# Mutating an antibody Fv against an Anolis EF-hand domain-containing protein

Target sequence: MTKTKMETVADNIIDMFHNYSGQSKDSEKDTLDPVEFKKMIEVELPHFVKQVRDPKALENFFAKVDGNKNKHINFEEFMKLFGEFVVLSHEKFHHQEGGPHDHPHHH

Starting Fv: VH: EVQLVQSGAEVKKPGESLKISCKGSGYTDVFLWIGWVRQMPGKGLEWMGVIYLDDSDARYSPSFQGQVTISADKSISTAYLQWSSLKASDTAMYYCARTRGGKTDSGVEYYMDVWGKGTTVTVSS VL: QSVLTQPPSASGTPGQRVTISCSGSSSNIGSNDVYWYQQLPGTAPKLFIYRNDRRPSGVPDRFSGSKSGTSASLAISGLRSEDEADYYCAATDSSTGAVVFGTGTKVTVL

A model of the two together, with the target as the first chain:
């Protein structure tokens, strides 16, 4: 039974979550703590980190994650945070003299 | 990526002591659990125990409690398996493995996702 | 000492489906996830199935796992000569806190 490309992508995301969950001594099975989540982003998505054009936005994102240090990130919460990070990395700010605004500012 | 490098093969006599090692490499900022698994010649796998390197908290299978010592030196990312007095029945392959899992409602779970190549120990009279 | 029970052998011809059973108790398979390891001749074991039915990166999708009650199963569809190996199930036993391996199954490709 051959999986589609998108099914493979979904499986890889799930496997990555499990690959980083429960590593520290006091971690609960099938959860990430904020340190494990941040480590996953840094190790697995270094080019996405570099793509974030607004360094303040990146700082605020990680400050939000760090503020949850005693919170166990289940898979649902992980998907939300991962999606937020990918959106942050995909957003482009085009500040050209006389040029167009970036896509988030189509207003 | 984690790799585990085990010490070389050992040929010993009954009554001798032995300490074999398992060094983690390729590790970056991840706390490391190292498990030990015995495989006697022609036999299956037997879980011996596990150690958390950061605080040397060693946990043993009931079958191996008091039979071996599992220890660690976190400064060099190394776990050890040690006998004070070898027996011929200690002849086996000994694997170390990076161990994952976590706390559960029923206690703790373990599984081994990265394995060393093994250390052959031969004890003959 | 507790063990999980597996058939000592299983065989098939190339392309066939082979299943390996793994029988335990309420304190191990009944309470905890099941893991499967492949051991090729003369090599260290390798994790093939984790958390009952998931495959690590690099394990072919023709390998699948399942669990029901106190029993688990590994299936190999489209059997290939490179699948000839020993296969072990494992689970943590909550009564001892120790990992318990299965007795092992030698898969032979005819």
């Amino acid at each position: 039974m051959t999986k589609t490309k998108m099914e493979t992508v979904a499986d890889n995301i799930i496997d990555m979550f499990h690959n980083y969950s429960g590593q520290s001594k006091d971690s609960e099975k099938d959860t990430l703590d904020p340190v494990e989540f941040k480590k996953m982003i840094e190790v697995e998505l270094p080019h996405f980190v570099k793509q974030v054009r607004d360094p303040k936005a990146l700082e605020n994102f990680f400050a939000k994650v760090d503020g949850n240090k005693n919170k166990h990130i289940n898979f649902e919460e992980f998907m939300k945070l991962f999606g937020e990070f990918v959106v942050l990395s995909h957003e482009k700010f085009h500040h050209q003299e006389g040029g167009p605004h970036d896509h988030p500012h189509h207003h | 990526e984690v790799q585990l490098v085990q010490s070389g093969a050992e040929v010993k006599k009954p009554g001798e002591s032995l300490k074999i090692s398992c060094k983690g490499s390729g590790y970056t900022d991840v706390f490391l659990w190292i498990g030990w698994v015995r495989q006697m010649p022609g036999k299956g796998l037997e879980w011996m125990g596990v150690i958390y390197l950061d605080d040397s908290d060693a946990r043993y299978s009931p079958s191996f409690q008091g039979q071996v010592t599992i220890s660690a030196d976190k400064s060099i990312s190394t776990a050890y398996l040690q006998w004070s007095s070898l027996k011929a029945s200690d002849t086996a392959m000994y694997y170390c493995a990076r161990t994952r899992g976590g706390k559960t409602d029923s206690g703790v779970e373990y599984y081994m996702d990265v394995w060393g190549k093994g250390t052959t120990v031969t004890v003959s009279s | 000492q507790s063990v999980l029970t597996q058939p000592p052998s299983a065989s098939g011809t190339p392309g066939q489906r082979v299943t390996i059973s793994c029988s335990g108790s309420s304190s191990n398979i009944g309470s905890n996830d099941v893991y499967w390891y492949q051991q090729l001749p003369g090599t260290a074991p390798k994790l093939f199935i984790y958390r009952n039915d998931r495959r690590p990166s690099g394990v072919p999708d023709r390998f699948s796992g399942s669990k029901s009650g106190t029993s688990a199963s590994l299936a190999i569809s489209g059997l290939r000569s490179e699948d000839e190996a020993d296969y072990y199930c494992a689970a943590t036993d909550s009564s001892t806190g120790a990992v318990v391996f299965g007795t092992g199954t030698k898969v032979t490709v005819l």

The site on this Anolis EF-hand protein comprised a loop from S21 to T31, helical residues before it (including D11, D15, H18 and N19), and K39 in a later helix. Antibody residues are marked VH or VL and numbered sequentially along each chain; unmarked residues belong to the target. All structures and outcomes here are model predictions, untested by experiment.

1. The first mutant was VH D29F/Y52E with VL Y50F. VH D29 had formed a salt bridge with K39, VH Y52 had gripped K25, and VL Y50 had hydrogen-bonded to D15 beside H18. It came out behind the starting design in the prediction and was dropped. No reliable pose emerged, though removing several polar contacts together was a plausible cause.

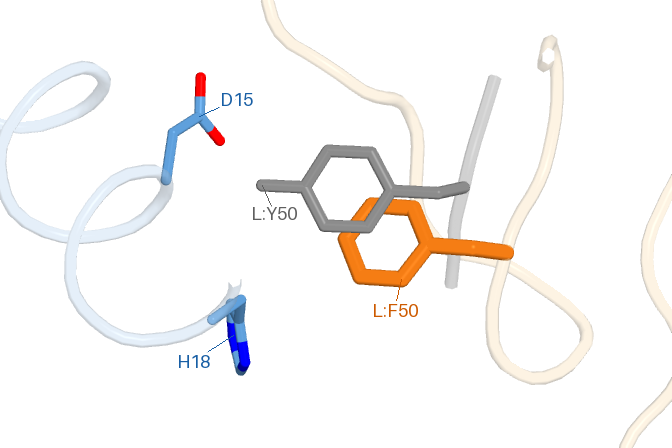
VL Y50F near target D15 and H18, with the old side chain gray, the new one orange and target residues blue. Throughout, dashed lines are the polar contacts of just the one model drawn; a bond that most other predictions lack is treated as absent in the text.

2. VH R100H/E109Y with VL R51H replaced charged residues. VH R100 had touched N19 and Q23, VH E109 had paired with K29, and VL R51 had paired with D30 beside H18. The mutant strongly outperformed in silico and became the working design. VH H100 lay against N19 and bonded to the S21 backbone, while VH Y109 and VL H51 rested on K29. VH G101 gained a backbone bond to G22, and VH R98 bonded to N19. Compact rings may have seated the loop better, despite the lost salt bridges.

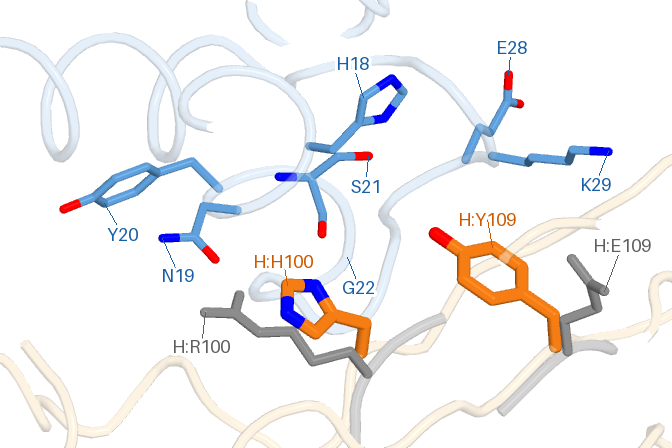
VH R100H/E109Y with target H18 to G22, E28 and K29.

3. VH F31M changed a CDR-H1 residue that had leaned on V35. It was predicted to be advantageous and was carried forward. The methionine touched Q23, S24, E36 and K39 as well as V35, so a flexible chain probably followed this surface better than a rigid ring.

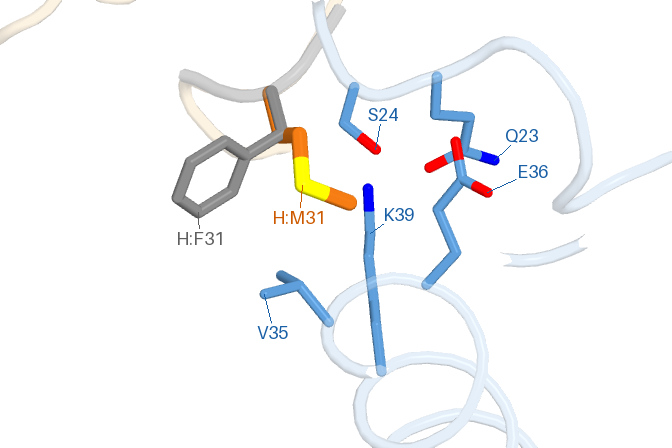
VH F31M with target Q23, S24, V35, E36 and K39.

4. VH V30T added a hydroxyl to a residue with no lasting target contact in the working design. It was predicted to be tolerated, changing little, and was not kept. Threonine also found no partner.

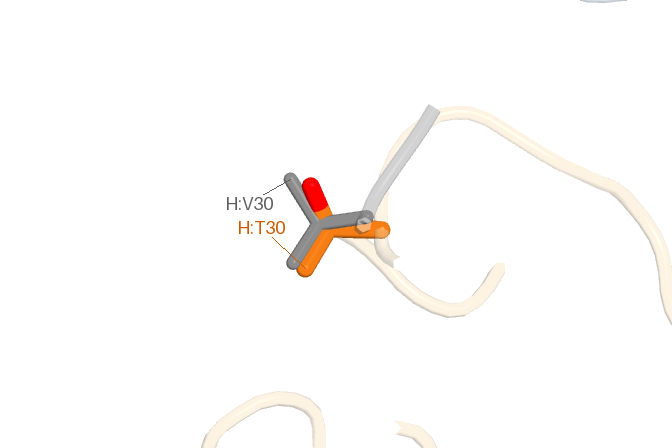
VH V30T, with no target residue close enough to draw.

5. Next came VH W33D/Y52E/R59Y/R98T. VH W33 and Y52 had lain against K25, VH R59 had sat near that like charge, and VH R98 had bonded to N19. The model judged this mutant far less likely to bind and could not place it confidently. Acids might have complemented the charge of K25, but probably could not replace the rings around its hydrocarbon stem.

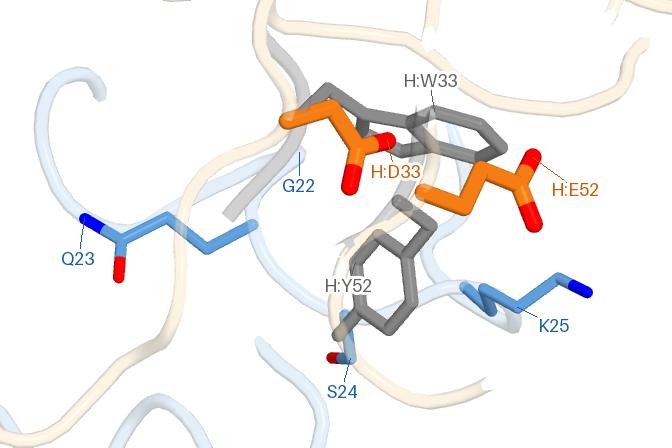
VH W33D/Y52E, laid onto the working design's pose, with target G22 to K25.

6. VH M31K/G101R with VL H51R introduced positive charges. VH M31 had spanned the patch around V35, VH G101 had bonded to G22, and VL H51 had touched K29. The mutant underperformed in silico. VH R101 kept the backbone bond and VL R51 moved to H18, but VH K31 only grazed Q23 and V35. That lost packing may have contributed.

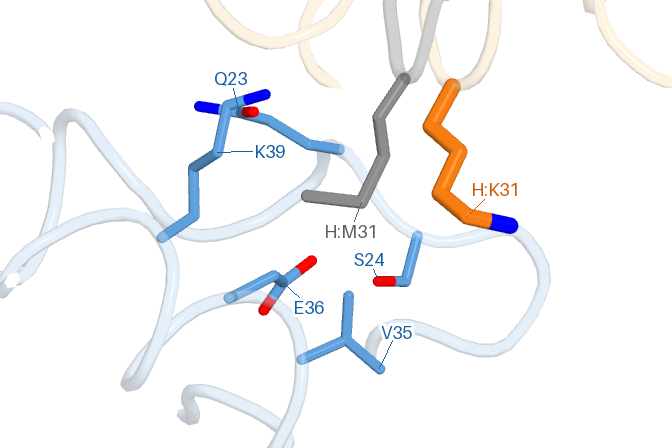
VH M31K with target Q23, S24, V35, E36 and K39.

7. In VH D57Y/T99D/H100T, the original residues had paired with K25, brushed G22 and engaged N19 and S21, respectively. The combination was predicted to be severely damaging. Without a dependable pose, losing the salt bridge and the histidine's fit was only a possible explanation.

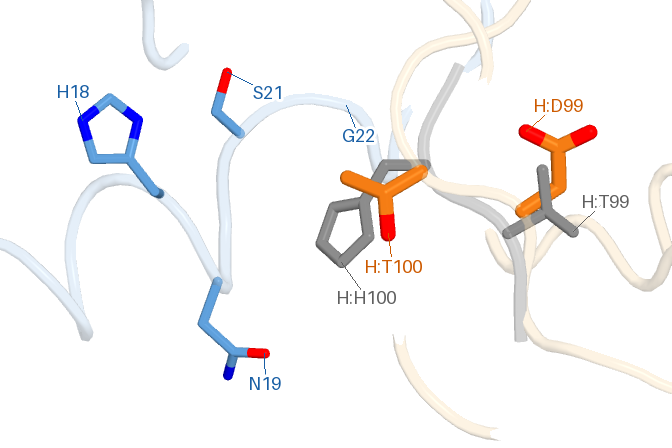
VH T99D/H100T, laid onto the working design's pose, with target H18, N19, S21 and G22.

8. VH Y52L altered a CDR-H2 tyrosine that had covered S24 and K25 and bonded to the Q23 and K25 backbones. It came out behind in the prediction. Leucine still touched K25, but its side chain could not hydrogen-bond, suggesting that this position needed more than hydrophobic bulk.

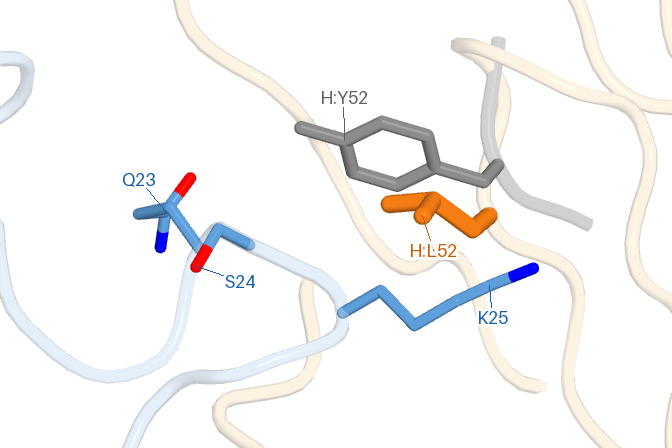
VH Y52L with target Q23, S24 and K25.

9. VH G101S/G102V with VL Y50K changed the glycine bonded to G22, a glycine skimming S27, and the tyrosine against H18. This mutant was much less likely to bind, by the model. VH S101 bonded to D26 and S27 instead, VH V102 met K29, and VL K50 scarcely reached H18. VH Y52 also lost its bond to K25, so the new contacts probably reflected a shifted, poorer fit.

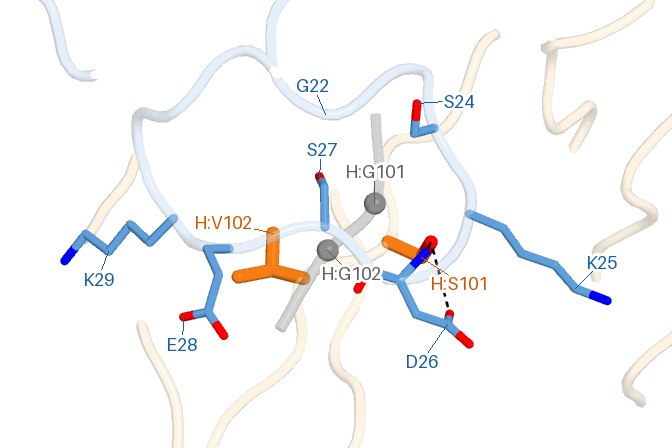
VH G101S/G102V with target G22 and S24 to K29.

10. VH D55Q/T104E was combined with VL S57Y. VH D55 had paired with K25, VH T104 had rested on K29, and VL S57 had lightly touched N12 and D15. The mutant fell far behind in the prediction, with no credible pose. Neutralizing a partner of K25 and adding an acid near the loop's own acids may both have hurt.

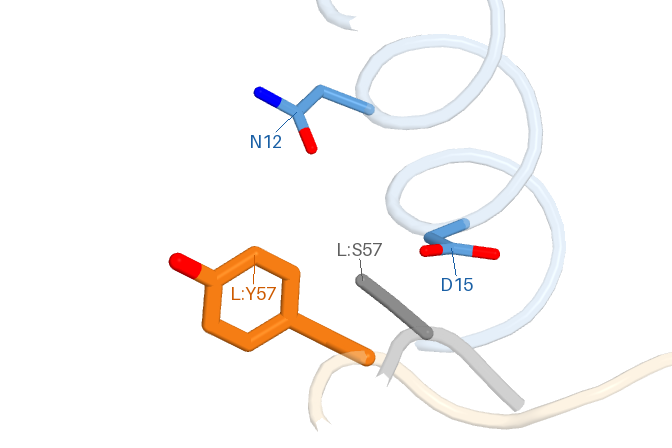
VL S57Y with target N12 and D15.

11. VH D29S/M31R/Y109G replaced the salt bridge partner of K39, the methionine over V35 and the ring against K29. It underperformed badly in silico. VH R31 touched V35 and paired with target D33, but VH S29 and G109 held nothing steadily. The new salt bridge apparently could not offset releasing both lysines.

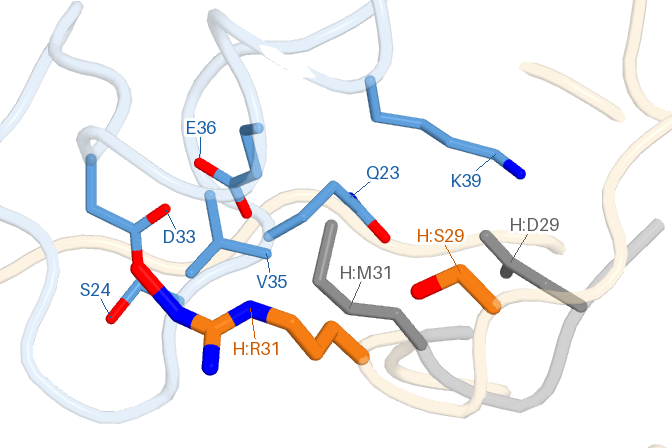
VH D29S/M31R with target Q23, S24, D33, V35, E36 and K39.

12. VH D29W/W33S/K103Y/D113L changed residues that had, in order, paired with K39, lain against K25, made backbone bonds to S27 and K29, and grazed N19. The prediction was that this would be highly damaging. The pose was too uncertain to assign blame, although partners of K39 and K25 had again been removed.

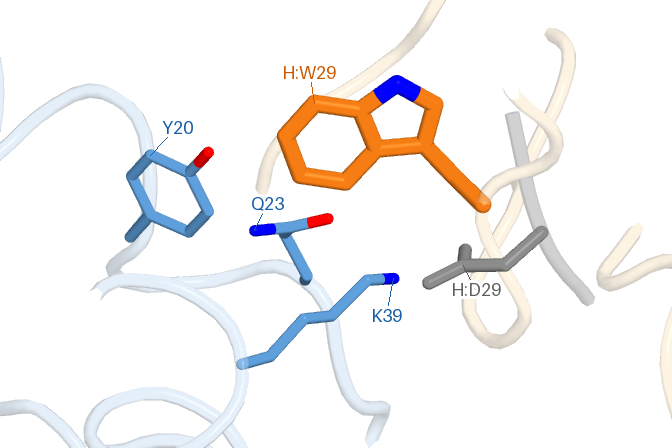
VH D29W with target Y20, Q23 and K39.

13. VH Y52H/G102Q was joined by VL S57Y/G97D. VH Y52 had held Q23 to K25, VH G102 had skimmed S27, VL S57 had brushed N12 and D15, and VL G97 had no steady contact. The mutant came out ahead in the prediction and became the working design. VH Q102 nestled against G22 and S27 to K29, bonding to S27 and the E28 and T31 backbones. VH H52 retained the Q23 bond that leucine had lacked, and the VL mutations added no contacts. VH V30 reached Y20, while VH M31 left Q23, S24 and V35. The glutamine's network was the likeliest benefit, though it was never tested alone.

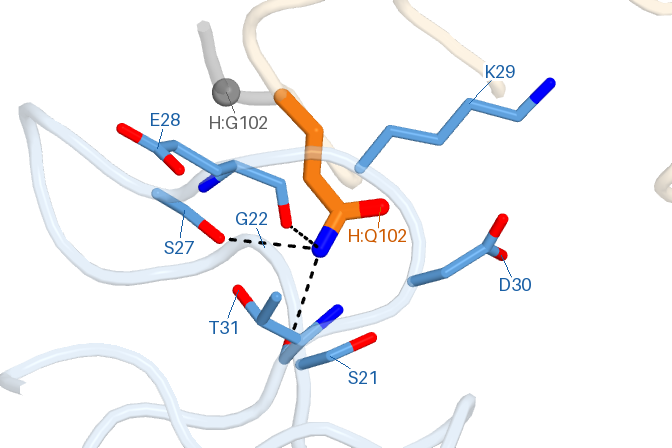
VH G102Q with target S21, G22 and S27 to T31.

14. VH V30R/G101D with VL Y50T altered the valine against Y20 and K39, the glycine bonded to G22, and the tyrosine engaging D15 and H18. By the model, binding became far less likely. VH R30 gained bonds to Y20 and E44, but VH D101 crowded the like-charged D26, VH Q102 lost its hold on G22 and S27, and VL T50 disengaged. Repulsion and lost packing probably outweighed the gains.

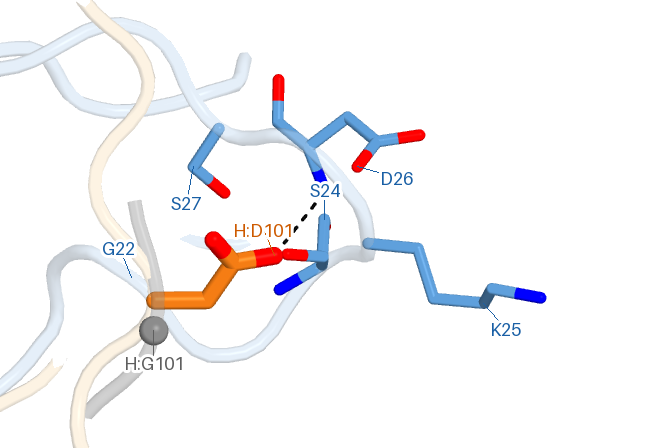
VH G101D with target G22 and S24 to S27.

The best design was mutant 13, carrying VH F31M/Y52H/R100H/G102Q/E109Y and VL R51H/S57Y/G97D. It far outperformed the start in silico, with moderate confidence in its modelled interface.

Final Fv: VH: EVQLVQSGAEVKKPGESLKISCKGSGYTDVMLWIGWVRQMPGKGLEWMGVIHLDDSDARYSPSFQGQVTISADKSISTAYLQWSSLKASDTAMYYCARTHGQKTDSGVYYYMDVWGKGTTVTVSS VL: QSVLTQPPSASGTPGQRVTISCSGSSSNIGSNDVYWYQQLPGTAPKLFIYHNDRRPYGVPDRFSGSKSGTSASLAISGLRSEDEADYYCAATDSSTDAVVFGTGTKVTVL

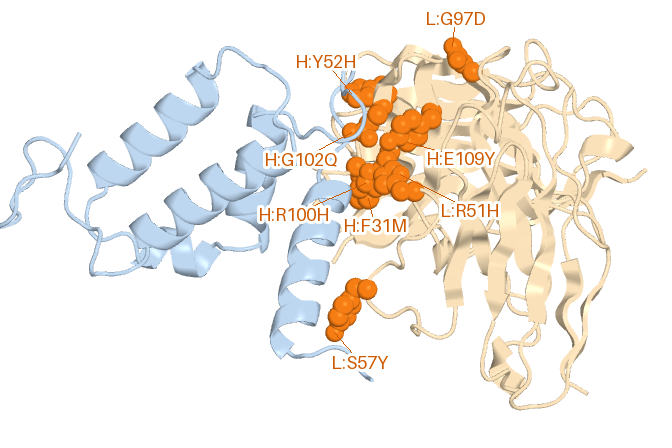
The final complex, with the target pale blue, the Fv pale orange and side chains differing from the start as orange spheres.

The predictions favored a binder that gripped the S21 to T31 loop through hydrogen bonds, many to its backbone. In CDR-H3, that meant histidine at VH 100, glycine at VH 101, and glutamine at VH 102 reaching into the loop, with VH K103 alongside. Target K25 suited rings at VH 33 and 52, the latter able to hydrogen-bond, plus the acids VH D55 and D57. VH Y109 and VL D33 held K29, VH D29 paired with K39, and VL Y50, H51 and R54 covered the helix from D11 to H18. At VH 31, methionine was preferred to phenylalanine.

The predictions disfavored leucine at VH 52 and, with less certainty because they came in combinations, positive charge at VH 31, an acid beside D26, replacing VL Y50, and stripping the target's lysines of their rings or acids. An added salt bridge did not rescue mutants that lost packing elsewhere.